Researcher: The target is the bacterial nicotinamide-nucleotide amidohydrolase PncC: MSLNLTPDMVARVMTLADRLNQQGWHMGTAESCTGGGIAHTLTELAGASSWFTGGIVAYSNAVKQDVLNVRTDDLAKYGAVSEPVVAQMAGGALRTLGVNCSIAVSGIAGPGGATAEKPVGTVCIAWGWRDGVGTTFVRTVTRHFEGDRAAIRQQTIAAGLDGLIRVCELNKLNVPVPAHVFED

The starting minibinder is: PVSEERLQKIIDRHGFEIVEVLDKPKRIYKLRDKKTGKPVHLYAEEKPLIFDLGEGEYIIVDL

Predicted starting complex, target first:
Amino acid sequence: MSLNLTPDMVARVMTLADRLNQQGWHMGTAESCTGGGIAHTLTELAGASSWFTGGIVAYSNAVKQDVLNVRTDDLAKYGAVSEPVVAQMAGGALRTLGVNCSIAVSGIAGPGGATAEKPVGTVCIAWGWRDGVGTTFVRTVTRHFEGDRAAIRQQTIAAGLDGLIRVCELNKLNVPVPAHVFED
Amino acid sequence: PVSEERLQKIIDRHGFEIVEVLDKPKRIYKLRDKKTGKPVHLYAEEKPLIFDLGEGEYIIVDL
């Protein structure tokens, strides 16, 4: 199943756009398992160029390394579907795209690709944002989504958008953004 | 590689302190958050600097 823009997903994009515009923020993405589905979803809303700068589809380890500067040793040690790797993807997107905040995703959408420790549906998500002095804050979670490949990708997109909305809301209030905010 | 002086300023700016420095096989800084007492691990790589605060929290500093 291709992209599914349900009313709920449209509402997420509209809410996120509003939060970004209120802060004068631009966002970017670094996507592996979603294959560009986040960027596609975001750009279904007219006027996205005022808050969405771009995305990197880092489907291979080489793109993660060469474009997003993910450390080779961390890919070897933790694998591409891991919180240290997805955190670096989020930071790399901020740096490469010159944006205020980012969503990064890396996971196993299936039907193959599972390991004993990382079954199909394992998805790591990171949200990155910057202060004005070059410090990047990143929060990561690991989620275990159910369903087929299309369902896992759609849930990943939704979780990515929901988490970034939370980042925008807490940042506007000058409230720290602890990692547990992104848990279900 | 980042100079030790610049690294110390960055560590100080974030309210961390150095607890231990290991040199082998890579340079690893074990830090402590002075406000919370919790450990912070600085990944022993050159750029960007990655501070692992645990529980899915990171700080990344571009140089």
């Amino acid at each position: 199943m291709s992209l599914n823009l349900t009313p709920d997903m449209v509402a997420r994009v509209m809410t996120l756009a509003d939060r970004l515009n209120q802060q004068g923020w631009h966002m970017g993405t670094a996507e592996s398992c979603t294959g560009g589905g986040i960027a596609h979803t975001l750009t279904e809303l007219a006027g996205a160029s005022s808050w969405f700068t771009g995305g990197i589809v880092a489907y291979s380890n080489a793109v993660k390394q060469d474009v997003l500067n993910v450390r080779t040793d961390d890919l070897a040690k933790y694998g591409a579907v891991s919180e240290p790797v997805v955190a670096q993807m989020a930071g790399g997107a901020l740096r490469t795209l010159g944006v205020n905040c980012s969503i990064a995703v890396s996971g196993i959408a299936g039907p193959g690709g599972a390991t004993a420790e990382k079954p199909v549906g394992t998805v790591c998500i990171a949200w990155g944002w910057r202060d004005g002095v070059g410090t990047t804050f990143v929060r990561t979670v690991t989620r275990h989504f159910e369903g087929d490949r299309a369902a896992i990708r759609q849930q990943t997109i939704a979780a990515g958008l929901d988490g970034l909305i939370r980042v925008c809301e807490l940042n506007k209030l000058n409230v720290p953004v602890p990692a547990h905010v992104f848990e279900d | 590689p980042v100079s030790e002086e610049r690294l110390q300023k960055i560590i100080d700016r974030h309210g961390f302190e150095i607890v231990e420095v290991l040199d082998k096989p890579k340079r690893i800084y074990k830090l402590r958050d002075k406000k919370t007492g919790k450990p912070v691990h600085l990944y022993a790589e050159e750029k960007p600097l990655i501070f692992d605060l645990g529980e899915g929290e990171y700080i990344i500093v571009d140089l």

Where do they meet?

Modeller: The binder's last strand pairs with a target strand along Thr136 to Thr140, with side chains reaching helical residues such as Pro84 and Arg95. Other binder residues meet the target's Arg71 and Asp73. Residues numbered above 63 are always the target's, and replacements are always in the binder. All structures and binding outcomes here are predictions from modelled interfaces, not measurements.

Researcher: With that design as the baseline, what about Gly56→Ala? This loop glycine hydrogen-bonds to Thr140 through its backbone.

Modeller: It is expected to hurt. Alanine touches Thr140 but keeps only the backbone-to-backbone bond. Glycine's flexibility may suit this loop.

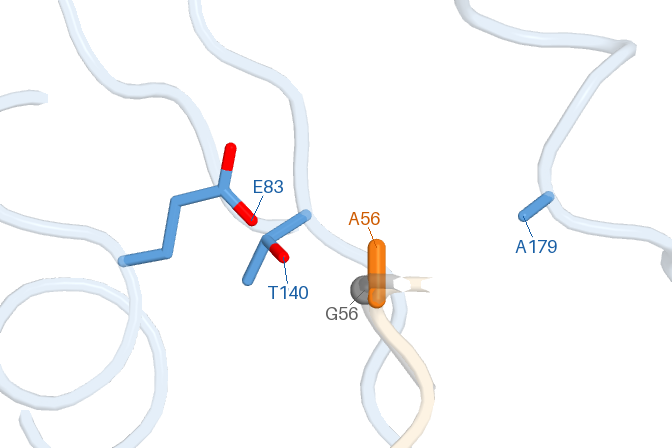
Gly56→Ala near Glu83, Thr140 and Ala179, with the old side chain gray, the new orange and target residues blue. Each close-up shows one of several predicted models, with close polar atoms joined by dashes; the text follows the consensus of the predictions, so the two can differ.

Researcher: Lys26→Ala + Tyr58→Leu? The loop lysine forms a salt bridge with Asp73. The tyrosine, on the pairing strand, rests against Pro84, Ala87 and Thr140 and bonds to Val138's backbone.

Modeller: That is computed to be strongly unfavorable, and no reliable binding arrangement emerges. Losing the charge, the ring or both could be responsible.

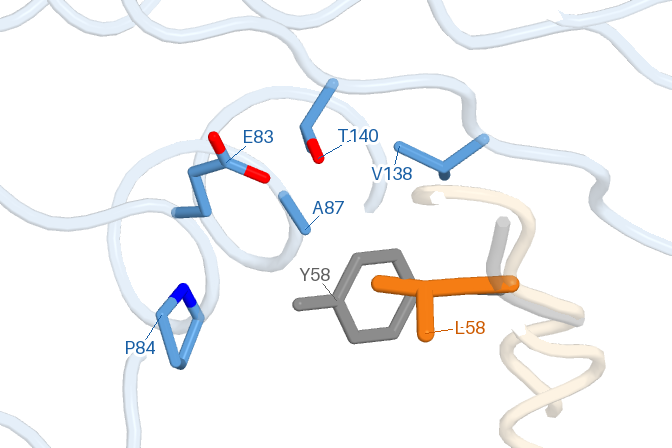
Tyr58→Leu beside Pro84, Ala87 and Thr140.

Researcher: Asp62→Trp, at the strand's end, where aspartate pairs with Arg95 and Arg130?

Modeller: No real change is expected, so the baseline stays. Tryptophan lies against Asn69 and Arg95, perhaps making up for the lost salt bridges.

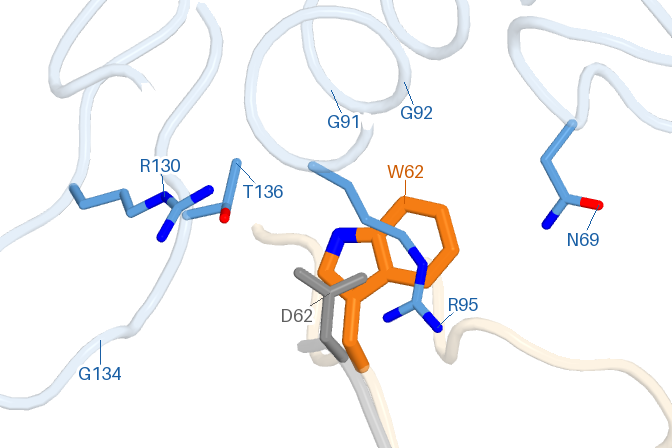
Asp62→Trp near Asn69, Arg95 and Arg130.

Researcher: Glu57→Ile? This strand residue leans on Arg139.

Modeller: It is computed to be neutral and is not kept. Isoleucine only grazes Val138 and Arg139, Ile59 picks up Thr135, and Asp62 loses Arg130. The glutamate seems dispensable.

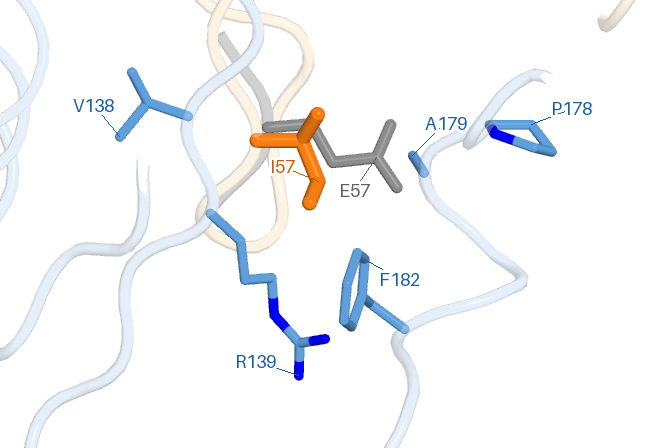
Glu57→Ile beside Val138 and Arg139.

Researcher: Glu57→Asp + Tyr58→Leu, changing the neighbors that touch Arg139 and the patch around Ala87?

Modeller: The pair is expected to hurt badly, leaving no trustworthy model of the complex. Leu58 appears in both such failures, which casts suspicion on it without isolating it.

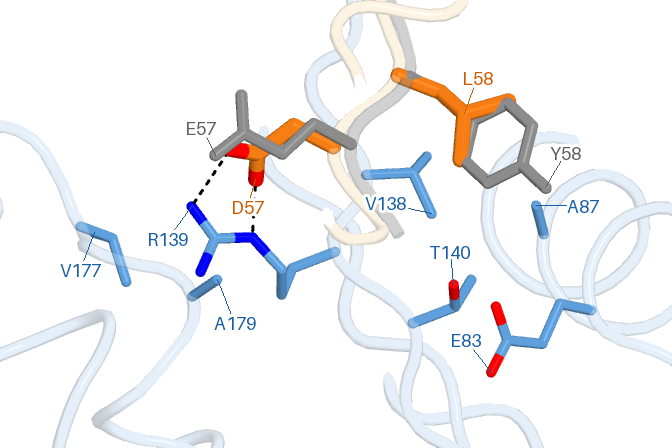
Glu57→Asp + Tyr58→Leu near Ala87, Arg139 and Thr140.

Researcher: Glu45→Ala + Asp62→Ala? Glu45, on the third strand, touches Arg71 but sits near the like-charged Asp73. Asp62 bridges to two arginines.

Modeller: Together they are computed to be unfavorable. Ala45 loses touch and Ala62 merely contacts Arg95, although Glu46 gains a backbone bond to Arg71. Removing two acids from an arginine-rich surface may be the cost.

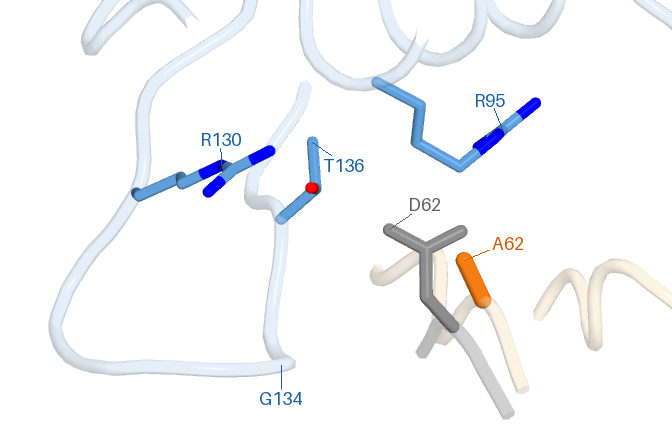
Asp62→Ala near Arg95 and Arg130.

Researcher: Tyr43→Ser + Leu49→Asp? These sit on the third and fourth strands and only brush Arg71.

Modeller: This variant is expected to hurt greatly, and its placement on the target is uncertain. Such faint contacts do not explain that; these residues may support the binder's fold.

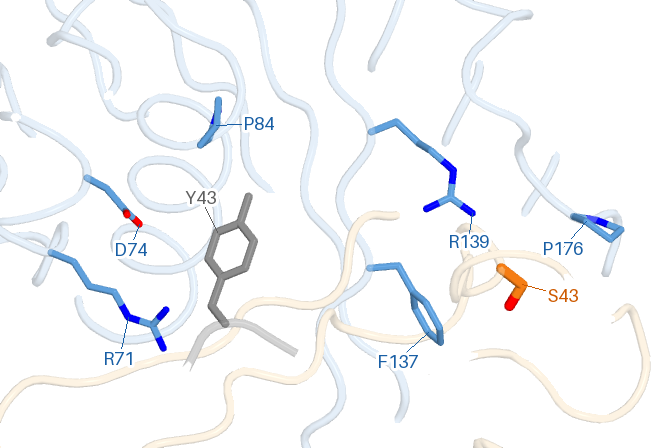
Tyr43→Ser overlaid on the baseline's pose, near Arg71, Asp74 and Pro84.

Researcher: Lys26→Leu + Asp62→Trp, at the residues bridging to Asp73 and to Arg95 and Arg130?

Modeller: The combination is computed to be unfavorable. Trp62 again meets Asn69 and Arg95, while Leu26 makes no lasting contact. Since Trp62 alone is neutral, the lysine's lost salt bridge is the likely cause.

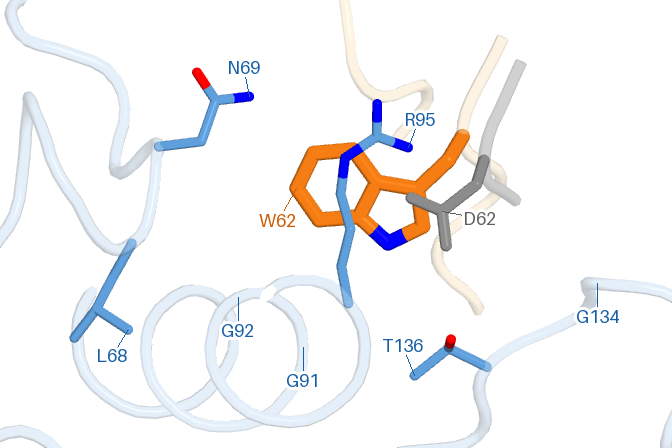
Asp62→Trp near Asn69 and Arg95.

Researcher: Pro25→Lys + Tyr43→Phe? The loop proline has no stable target contact, and the tyrosine skims Arg71.

Modeller: These are expected to help, and both enter the baseline. Lys25 stays off the target, while Phe43 and Glu46 each gain a backbone hydrogen bond to Arg71. That arginine may be better seated, though neither replacement can take sole credit.

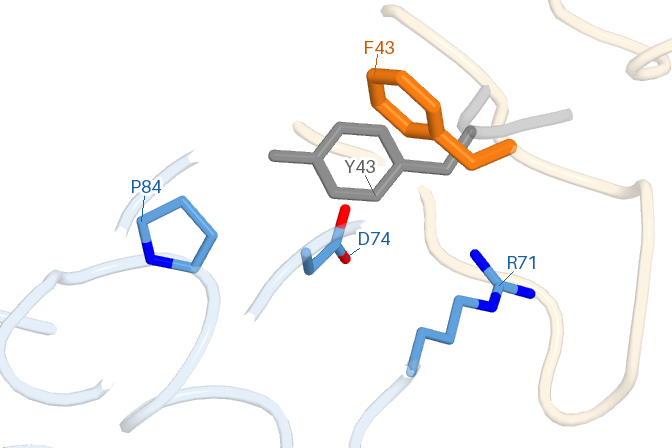
Tyr43→Phe near Arg71, Asp74 and Pro84.

Researcher: Tyr58→Trp? The tyrosine now touches Ala87 and Thr140, with its backbone bonded to Val138.

Modeller: Tryptophan is computed to be favorable and is carried forward. It keeps those contacts, adds packing against Glu83, Pro84 and Val138, and hydrogen-bonds to Thr140. The larger ring probably fills the space between the target's helix and strand more fully.

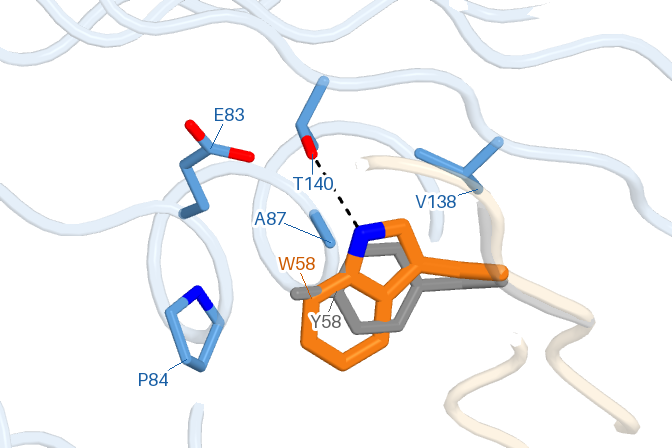
Tyr58→Trp among Glu83, Pro84, Ala87, Val138 and Thr140.

Researcher: His41→Lys, at a third-strand position with no persistent target contact?

Modeller: It is expected to make little difference, and histidine stays. Lysine does not engage the target either.

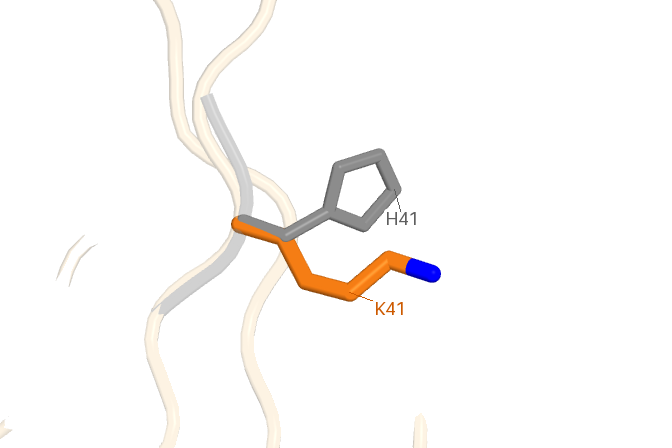
His41→Lys, with no target residue close enough to draw.

Researcher: Ile50→Asp + Ile59→Tyr? Ile50, on the fourth strand, nestles against Arg71 and Gln88; Ile59, on the pairing strand, meets Phe137.

Modeller: The result is computed to be very unfavorable, with no dependable bound structure. Putting a charge into a packed spot could be costly, but the bulkier tyrosine may contribute.

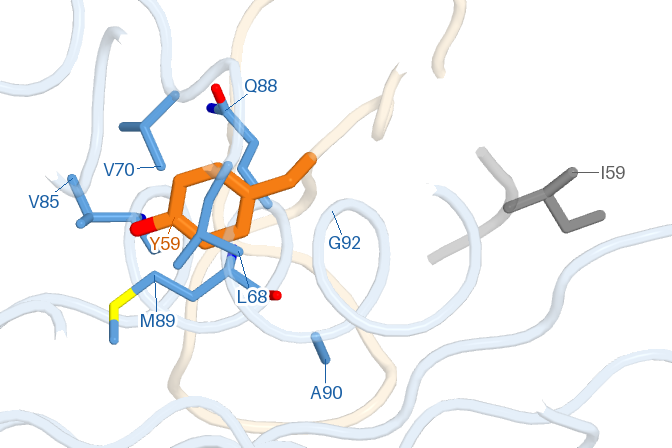
Ile59→Tyr overlaid on the baseline's pose, near Val85, Gln88 and Met89.

Researcher: And Ile50→Lys alone, at that contact with Arg71 and Gln88?

Modeller: Expect it to hurt severely. Lysine finds a salt bridge with Asp74 and Pro48 touches Asn69, but the original packing goes, Glu46 loses its backbone bond and packing with Arg71, and Asp62 loses Arg130. This spot appears to need a nonpolar side chain.

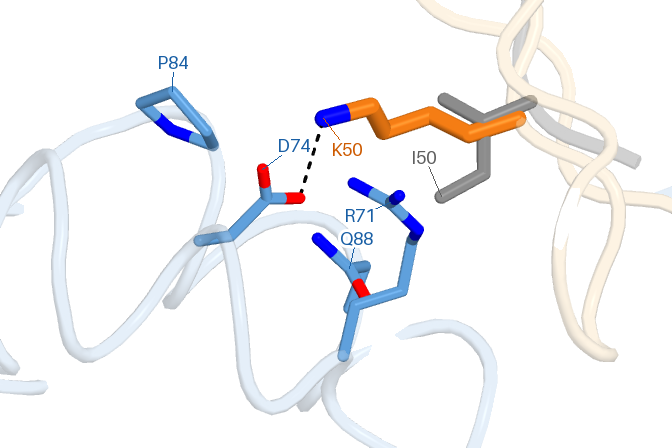
Ile50→Lys near Arg71, Asp74 and Gln88.

Researcher: Glu46→Pro + Pro48→Val? Both bond to Arg71 through their backbones, Glu46 from a loop and Pro48 from the fourth strand. Glu46 also packs and forms a salt bridge there.

Modeller: This pair is expected to help and joins the baseline. Neither new residue holds the target, but Phe43 and Glu45 now lie against Arg71. Glu45 also forms a salt bridge with it and escapes the repulsion from Asp73. A reshaped loop may position those neighbors better.

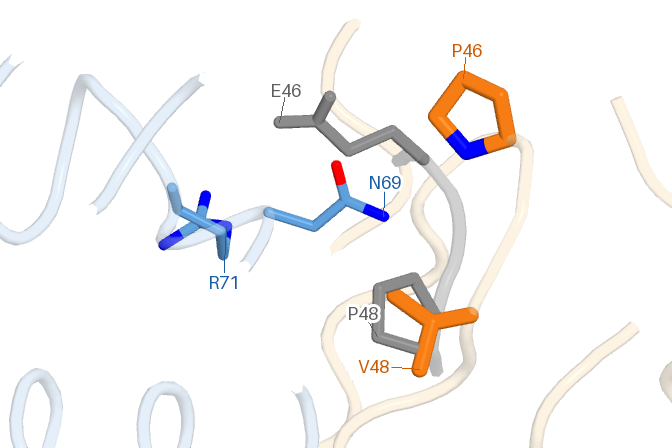
Glu46→Pro + Pro48→Val near Asn69 and Arg71.

Researcher: Phe43→Met + Gly56→Met? The ring rests on Arg71, and the glycine bonds to Thr140's backbone.

Modeller: They are computed to be unfavorable. Met43 still touches Arg71, and Met56 keeps the bond while adding packing on Thr140, Val141 and Ala179. The contacts do not explain the loss, though alanine at 56 is also unfavorable.

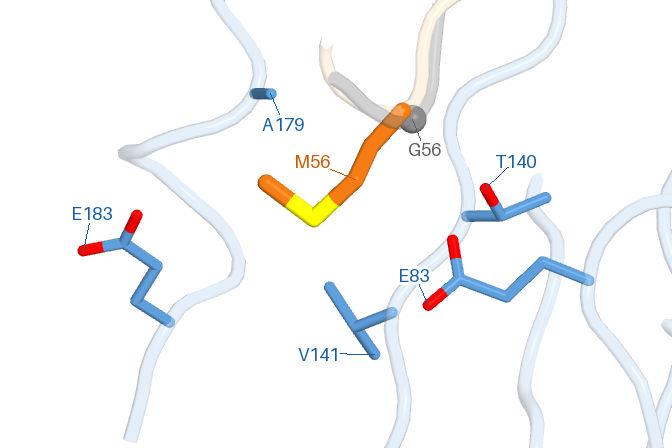
Gly56→Met near Thr140, Val141 and Ala179.

Researcher: His14→Thr + Phe43→Glu? His14, in the helix, grazes Thr135, while Phe43 lies against Arg71.

Modeller: This is expected to hurt considerably. Thr14 has no steady contact. Glu43 forms a salt bridge with Arg71 but approaches Asp74, so repulsion and the missing ring may outweigh the gain.

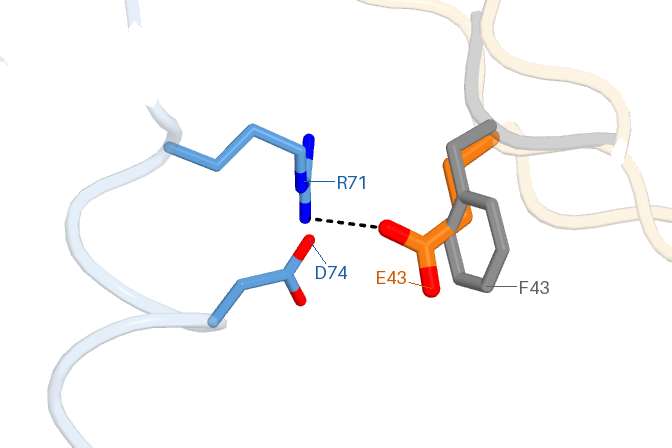
Phe43→Glu near Arg71 and Asp74.

Researcher: Phe43→Val + Trp58→Asn, replacing the rings on Arg71 and between Pro84 and Thr140?

Modeller: That comes out as unfavorable in the computation. Val43 still meets Arg71, but Asn58 retains only the backbone bond to Val138. The vanished tryptophan contacts are a plausible cause, though valine may share the blame.

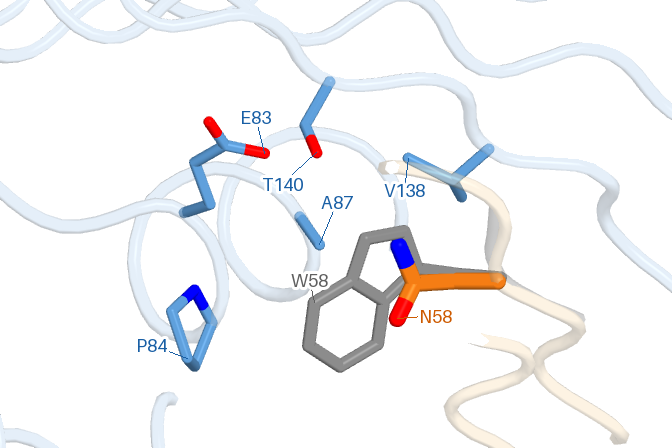
Trp58→Asn near Pro84, Ala87, Val138 and Thr140.

Researcher: Phe43→Asp + Glu57→Arg, where the present residues touch Arg71 and Arg139 respectively?

Modeller: It is computed to be highly unfavorable. Asp43 pairs with Arg71 but sits near Asp74, Arg57 lies against Arg139, and Lys26 loses Asp73, although His14 gains packing on Thr135. Like charges at either replaced position could be responsible.

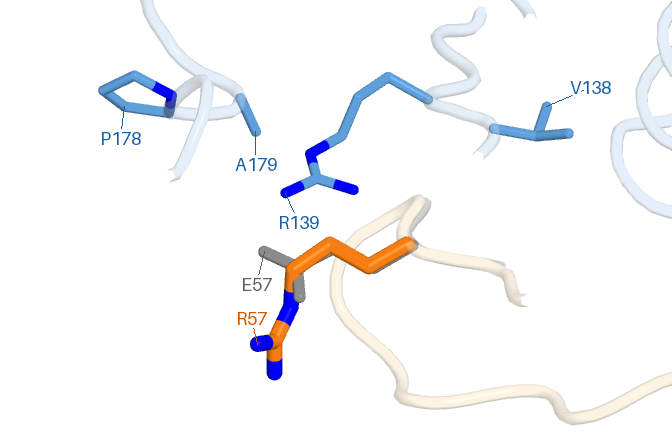
Glu57→Arg near Val138, Arg139 and Pro178.

Researcher: Which design is best overall?

Modeller: The one carrying Pro25→Lys + Tyr43→Phe + Glu46→Pro + Pro48→Val + Tyr58→Trp. It is predicted to bind far better than the start, with a confidently modelled interface.

Its sequence is: PVSEERLQKIIDRHGFEIVEVLDKKKRIYKLRDKKTGKPVHLFAEPKVLIFDLGEGEWIIVDL

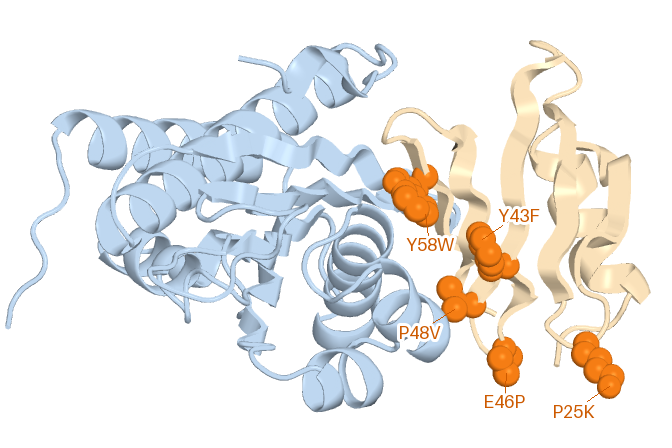
The final complex, with the target pale blue, the binder pale orange and side chains that differ from the start as orange spheres.

Researcher: What does this target want from a binder?

Modeller: The predictions favor a strand paired with Thr136 to Thr140, with glycine at binder position 56 and a large aromatic at 58, where tryptophan does best. Ile59 and Ile60 supply nonpolar contacts along that strand. Around Arg71, they favor nonpolar Ile50, phenylalanine at 43 and glutamate at 45, with Lys26 reaching Asp73. Positions 41, 57 and 62 each tolerate a replacement.

They argue against a charge at 50 and, less firmly because those replacements come in pairs, against an acid at 43 or a smaller residue at 58. A new salt bridge is not expected to pay when it costs packing or brings like charges together.